# Designing a nanobody against a Bacillus DUF3892 protein

The target, a DUF3892 domain-containing protein from Bacillus: MEVEYLVGVQKNAFGEIMNFQTSSGRIISYRKAVQEIEDGLLSGYDLIPSHQSLPRIHAINMDNGLMNELPPF

The starting nanobody: QVQLVESGGGLVQAGGSLRLSCTASGRTSGILFMAWFRQAPGKEREFLATVIWTIDRTYYMDSVKGRFTISRDKGKNTVYLQMDSLKPEDTAVYYCTALQPGGRLLLYWGQGTQVTVSS

A model of the two together, with the target as the first chain:
């Protein structure tokens, strides 16, 4: 099983992450990324519960904001 | 652990060119991307360009597209930023970053290199 990582983000006008690019070049939605983290296909992330419909994706290790520091695509 | 060292900054006249370099050293296997950011005094750090190392795919901030070119030398673990048609607004500290997996995801930053564009 090949482990993948999130390497890029697309954000909406409010700065919210809508899509990711993976290390193999796939472009996936935020919801798909959550599912793939749950399924163990994406490694190095925690899901933090939230009052919103989707949990927050948080990179294990980082102070805050790694997801916000990924390059846009 | 990875160390990133930028070089190539300096003073240049408007309309001129500079080429920045960033070399990754130490334990560099598995780098996922390398990218350039910059920060001018009193402003937030902004993205410029990235190369996704695993698939050699590049992306640019719209405002620098056509003027700046990111490239790499895979054998030297080095990324370059060719900056042409420089403007005083490009004056900033330029930072290199790299993302590497380990037991955890680690985003490394270089010390920065100053670019000053005079009018």
């Amino acid at each position: 099983m090949e482990v993948e990582y999130l390497v890029g983000v697309q954000k909406n006008a409010f700065g919210e992450i809508m899509n990711f690019q993976t290390s193999s070049g796939r472009i996936i939605s935020y919801r798909k990324a959550v599912q793939e983290i749950e399924d163990g296909l994406l490694s190095g992330y925690d899901l933090i519960p939230s009052h919103q419909s989707l949990p927050r994706i948080h990179a294990i290790n980082m102070d805050n904001g790694l997801m916000n520091e990924l390059p846009p695509f | 652990q990875v160390q990133l060292v930028e070089s190539g900054g300096g003073l240049v006249q408007a309309g001129g060119s500079l080429r920045l370099s960033c070399t990754a050293s130490g334990r560099t296997s598995g780098i996922l991307f390398m990218a350039w950011f910059r920060q001018a005094p009193g402003k937030e750090r902004e993205f410029l360009a990235t190369v996704i190392w695993t698939i050699d795919r590049t992306y640019y901030m719209d405002s620098v597209k056509g003027r700046f070119t990111i490239s790499r030398d895979k054998g030297k673990n080095t990324v370059y930023l060719q900056m042409d048609s420089l403007k005083p607004e490009d004056t900033a500290v330029y930072y290199c970053t790299a993302l590497q997996p380990g037991g955890r995801l680690l985003l490394y930053w270089g010390q920065g290199t100053q670019v000053t564009v005079s009018s």

The site combines a hydrophobic surface (target Y5, V7, Y45 and helix residue L66), a polar edge (Q21 and S23 to G25), a loop around N61, and the tail from E69 to F73. All structures and binding effects here are computed, not measured.

Numbering runs sequentially along each chain, without an antibody scheme. Substitutions are always in the binder, and each mutant is built on and compared with the reference, the best design so far.

## CDR3 and its neighbours

Problem: In CDR3, R104 packs against target N61 and L106 grazes M62. Is R104->L/L106->S predicted to make the binder stick better?

Solution: Yes, predicted binding improves, and this becomes the reference. L104 still lies against target N61, S106 brushes it, and binder L32 loses target V7. These contacts do not explain the gain.

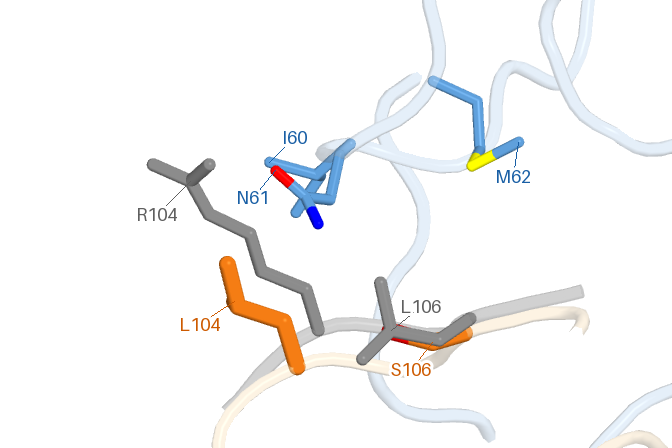
R104->L/L106->S near target I60, N61 and M62, with old side chains gray, new ones orange and target residues blue. Only one of the repeated predictions is pictured each time, with dashes for its possible hydrogen bonds; some don't hold up in repeat predictions, and the text doesn't count them.

Problem: I52 in CDR2 touches target V7 and Q21. In CDR3, L105 touches target Y5, Y45 and L66, and L107 touches L66 and E69. Classify the predicted effect of I52->L/L105->W/L107->R on binding.

Solution: Greatly decreased, with no reliable pose, so the reference stays. Tryptophan may crowd the surface that leucine fits, but any of the three could contribute.

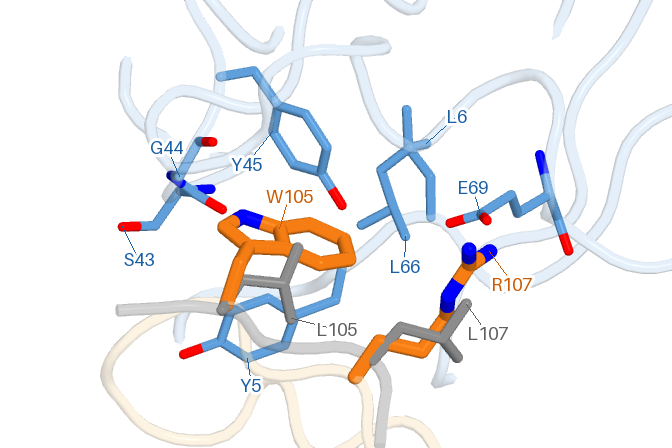
L105->W/L107->R overlaid on the reference pose, near target Y5, Y45, L66 and E69.

## Around target P71

Problem: F33 in CDR1 covers target V7, L70 and P71. In CDR2, T50 rests on target P71, while R57 hydrogen-bonds to Q21 and the G25 backbone. Does F33->G/T50->I/R57->Y disrupt the modelled association?

Solution: Yes, severely. No convincing complex emerges, and the mutant is dropped. Stripping away the central F33 ring is a plausible cause, though it is not tested alone.

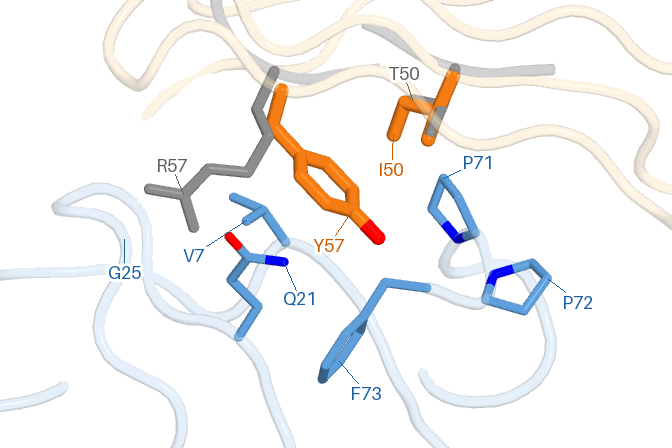
R57->Y/T50->I overlaid on the reference pose, near target Q21, G25 and P71.

Problem: Indicate whether T50->Y alone, at the contact with target P71, raises, lowers or preserves predicted binding.

Solution: It lowers it sharply, leaving no dependable pose, and is discarded. The space beside target P71 probably accommodates threonine but not an aromatic ring.

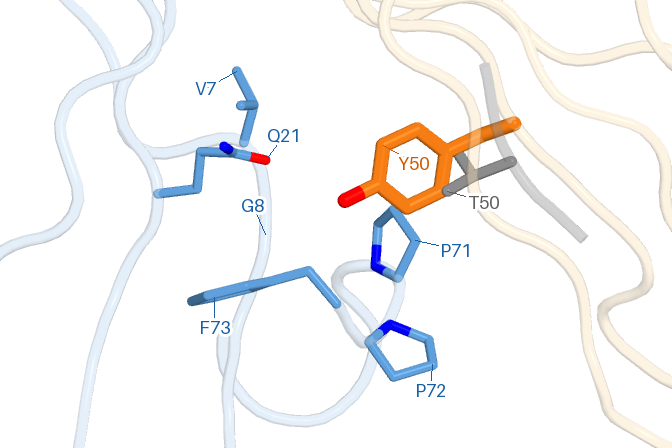
T50->Y near target V7 and P71 to F73.

Problem: A35, at the end of CDR1, only skims target P71. Would you expect A35->P to help the binder stick?

Solution: No, predicted binding is far worse and the pose is uncertain, so alanine stays. Proline lacks a backbone NH and may disturb the strand supporting binder F33.

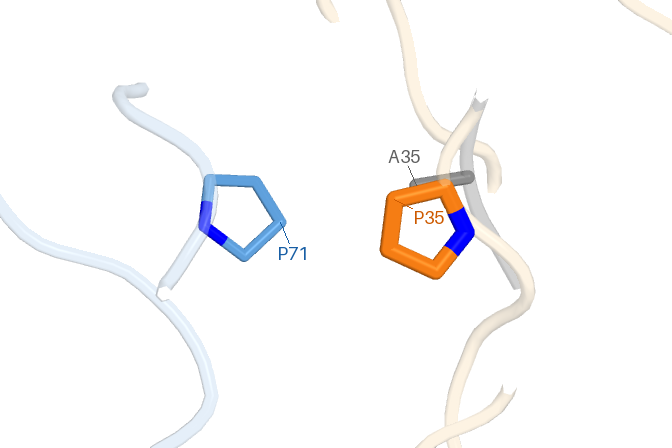
A35->P overlaid on the reference pose, beside target P71.

## CDR3 and the polar edge

Problem: P101 in CDR3 leans on target Y5. Is computed binding increased, decreased or unchanged by P101->V?

Solution: Increased, making this the new reference. Valine touches the same tyrosine, so the benefit may come from freeing the loop backbone of proline's constraint.

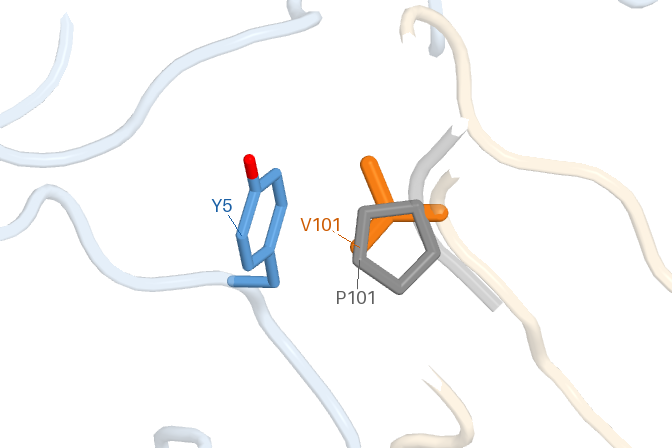
P101->V beside target Y5.

Problem: In CDR2, T54 hydrogen-bonds to the target's S23 backbone, and R57 to Q21 and G25. Y59 bonds to target Q21 and packs on it and F73. Is T54->D/R57->S/Y59->F predicted to disrupt association?

Solution: Yes, predicted association weakens, and the reference stands. D54 has no stable contact, S57 just reaches target Q21, and F59 lies on P72 and F73. Binder L107 also loses target E69. Losing the hydrogen bonds of all three positions together probably loosens this edge.

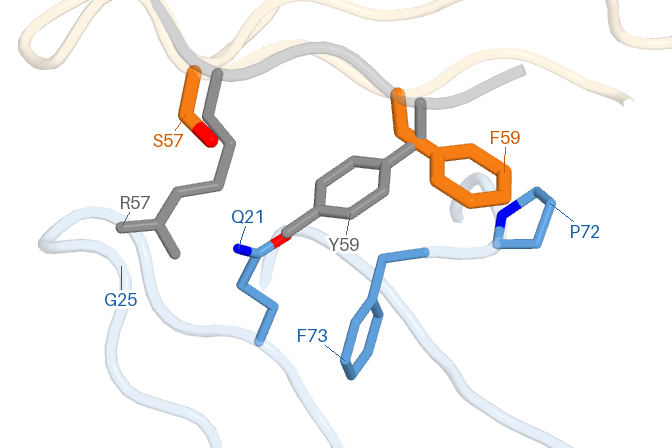
Y59->F/R57->S near target Q21, G25, P72 and F73.

Problem: G103 in CDR3 has no lasting target contact, and L107 packs against target L66 and E69. Does G103->E/L107->R raise, lower or preserve modelled binding?

Solution: It roughly preserves it, and the reference is unchanged. E103 makes no steady contact, while R107 hydrogen-bonds to the target's E69 backbone, perhaps offsetting the lost leucine packing.

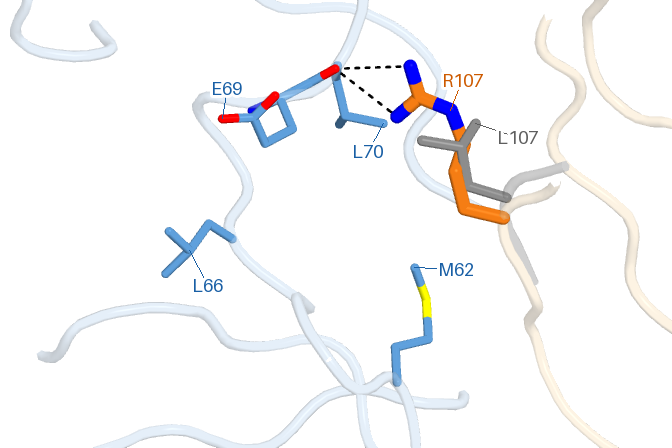
L107->R near target M62, L66, E69 and L70.

Problem: I52 touches target V7 and Q21, its CDR2 neighbour I55 touches target S24, and L105 sits on target Y5, Y45 and L66. Should I52->L/I55->F/L105->K give a better predicted grip?

Solution: No, a much poorer one, without a trustworthy pose, so it is set aside. Lysine's charge could be costly on that hydrophobic patch, although I52->L recurs from an earlier steep loss.

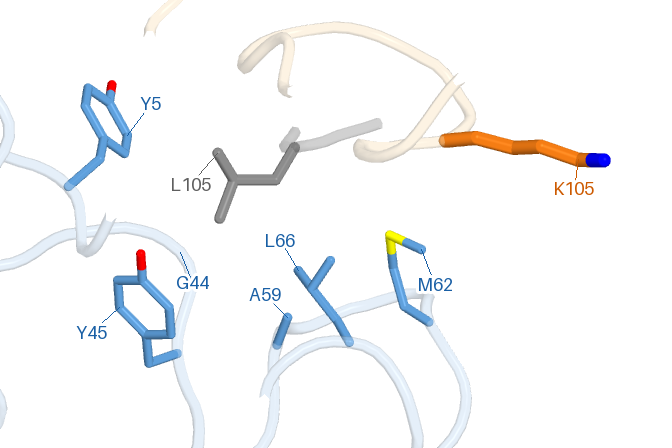
L105->K overlaid on the reference pose, near target Y5, Y45 and L66.

Problem: Neither W53 in CDR2 nor G103 steadily touches the target, while R57 bonds to target Q21 and G25. How would you classify the predicted effect of W53->I/R57->T/G103->E on binding?

Solution: Increased, and all three carry forward into the reference. None of the new residues holds a steady contact. However, binder T54 now packs on target S23 and I55 on G25, while I52 leaves Q21. CDR2 may settle better against this edge. No substitution can be credited alone, but R57's hydrogen bonds appear dispensable.

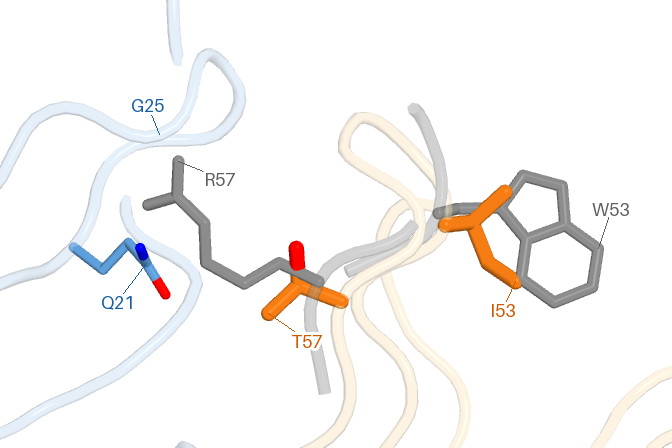
R57->T/W53->I near target Q21 and G25.

## The hydrophobic surface and the tail

Problem: L105 now rests on target Y5 and Y45, and S106 brushes target N61 and M62. Does L105->F/S106->Y disrupt the computed association?

Solution: Yes, badly, so neither is kept. F105 additionally reaches target G44, A59, M62 and L66 and forms a backbone hydrogen bond with N61, while Y106 has no steady contact. But binder Y59, L104 and L107 lose packing on target Q21, I60 and L66, respectively. The added bulk may displace its neighbours.

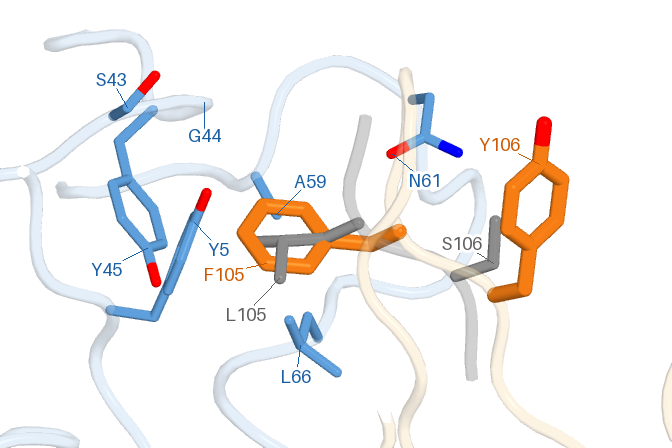
L105->F/S106->Y near target Y5, Y45, N61 and L66.

Problem: V101 packs against target Y5. Say whether V101->A raises, lowers or preserves predicted binding.

Solution: It approximately preserves it, and valine remains. Alanine still reaches target Y5, suggesting that avoiding proline matters more here than valine's extra carbons.

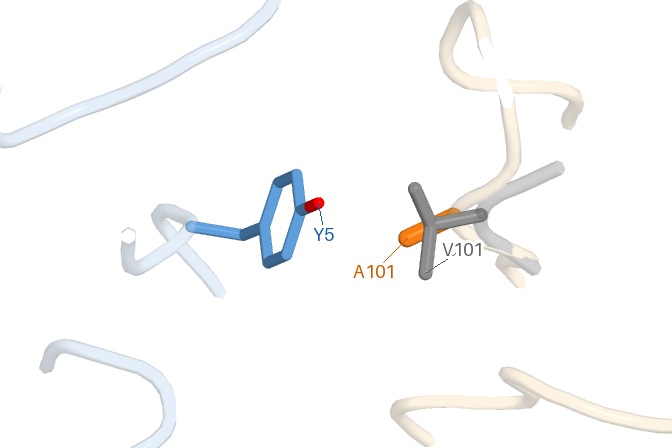
V101->A beside target Y5.

Problem: T50 still rests on target P71. Does T50->W make the binder stick better in the prediction?

Solution: No, it is predicted to bind far worse and is dropped. W50 spans target P71 to F73, binder F47 gains target E69 and L70, and I52 regains Q21. The contacts give no clear cause, but like tyrosine, the ring may be too large to seat without strain.

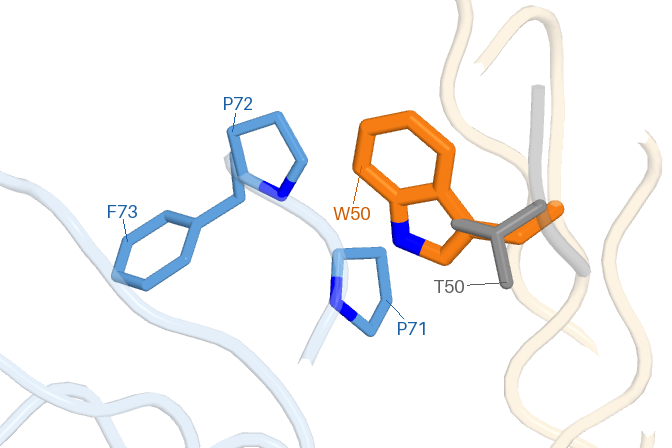
T50->W against target P71, P72 and F73.

Problem: L32 in CDR1 touches both target Y5 and V7 in the current reference. Classify the expected effect of L32->F on binding.

Solution: Strongly decreased, with no well-defined pose, so leucine stays. A broad, rigid ring probably fits this spot less well than a branched aliphatic chain.

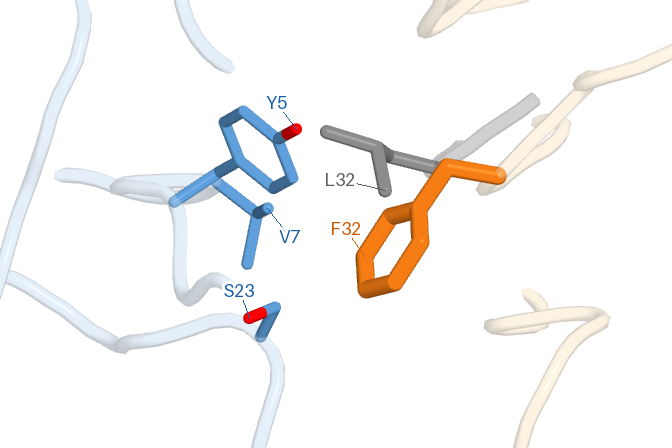
L32->F near target Y5, V7 and S23.

Problem: I52 packs on target V7, and L99 in CDR3 on target L66. Is I52->L/L99->F expected to disrupt association?

Solution: Yes, heavily, and the reference holds. Both residues keep their partners, binder L105 gains target G44, and T54 loses its packing on target S23. Such small shifts hardly explain the drop. Every mutant containing I52->L fares very poorly, though it never appears alone.

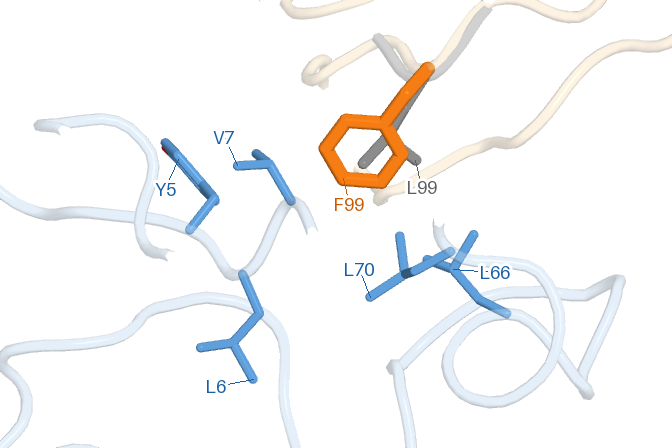
L99->F near target V7, L66 and L70.

Problem: T50 touches target P71, I52 touches V7, and Y59 bonds to Q21 while packing on it and F73. Indicate whether T50->S/I52->Y/Y59->F raises, lowers or preserves computed binding.

Solution: It lowers it greatly and is not adopted. Y52 keeps target V7 and bonds to the P72 backbone, but S50 only grazes P72, and F59 trades Q21 for P72. Binder T54 and L99 lose packing on target S23 and L66. One new hydrogen bond apparently cannot repay these losses.

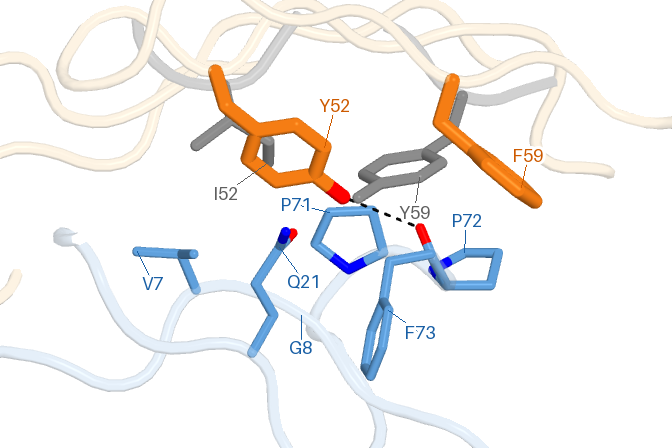
I52->Y/Y59->F near target V7, Q21, P72 and F73.

Problem: V101 lies on target Y5, and S106 skims target N61 and M62. In your view, does V101->P/S106->P improve predicted binding?

Solution: No, predicted binding falls steeply, and the reference is retained. P101 still meets target Y5, P106 skims N61, and binder L105 gains target G44. With contacts so similar, the likely cost is a CDR3 backbone restricted by prolines.

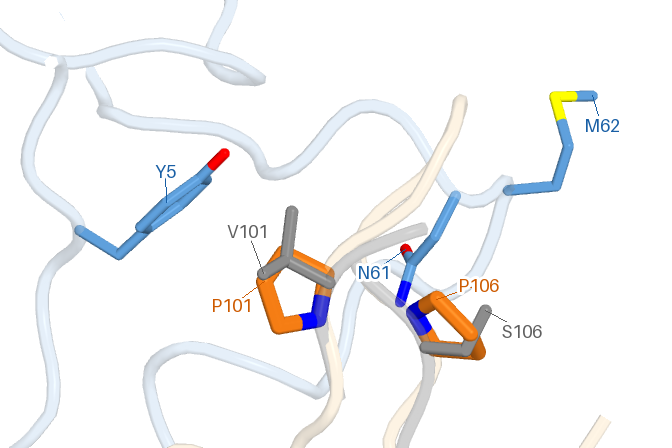
V101->P/S106->P near target Y5, N61 and M62.

## What the target wants

The best design carries W53->I/R57->T/P101->V/G103->E/R104->L/L106->S. It has a confidently modelled interface and is predicted to bind far better than the start.

Its sequence: QVQLVESGGGLVQAGGSLRLSCTASGRTSGILFMAWFRQAPGKEREFLATVIITIDTTYYMDSVKGRFTISRDKGKNTVYLQMDSLKPEDTAVYYCTALQVGELLSLYWGQGTQVTVSS

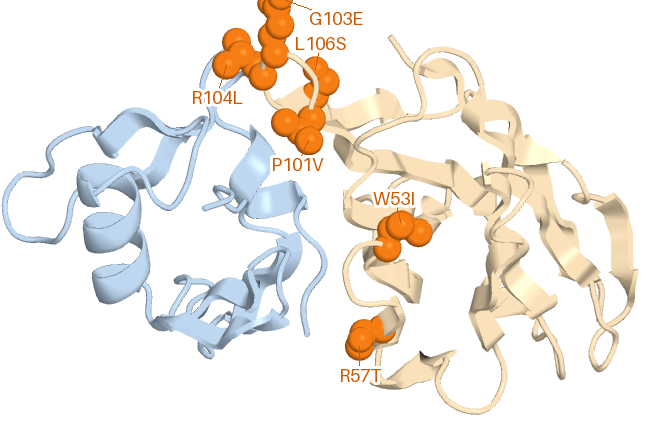
The final complex, with the target pale blue, the binder pale orange and side chains that differ from the start as orange spheres.

The predictions favor moderate-sized aliphatic residues on the hydrophobic surface: binder L32 and I52 at target V7, L105 at Y5 and Y45, L99 at L66, and valine or alanine at position 101 against Y5. Binder L104 covers target I60 and N61, while position 107, at the rim, appears to accept leucine or arginine.

At the target's tail, they favor keeping binder F33 and a compact T50 against P71. Framework F47 on target P71 and P72 and the R45 salt bridge to target E69 persist, though neither is tested. On the polar edge, binder T54 and Y59 supply hydrogen bonds to target S23 and Q21, with I55 packing alongside.

The predictions disfavor aromatic rings at binder positions 32 and 50 and proline at 35 and 101. Less certainly, because these change only in combination, they disfavor replacing I52, L99 or L105. Extra contacts from a larger side chain do not by themselves mean better predicted binding.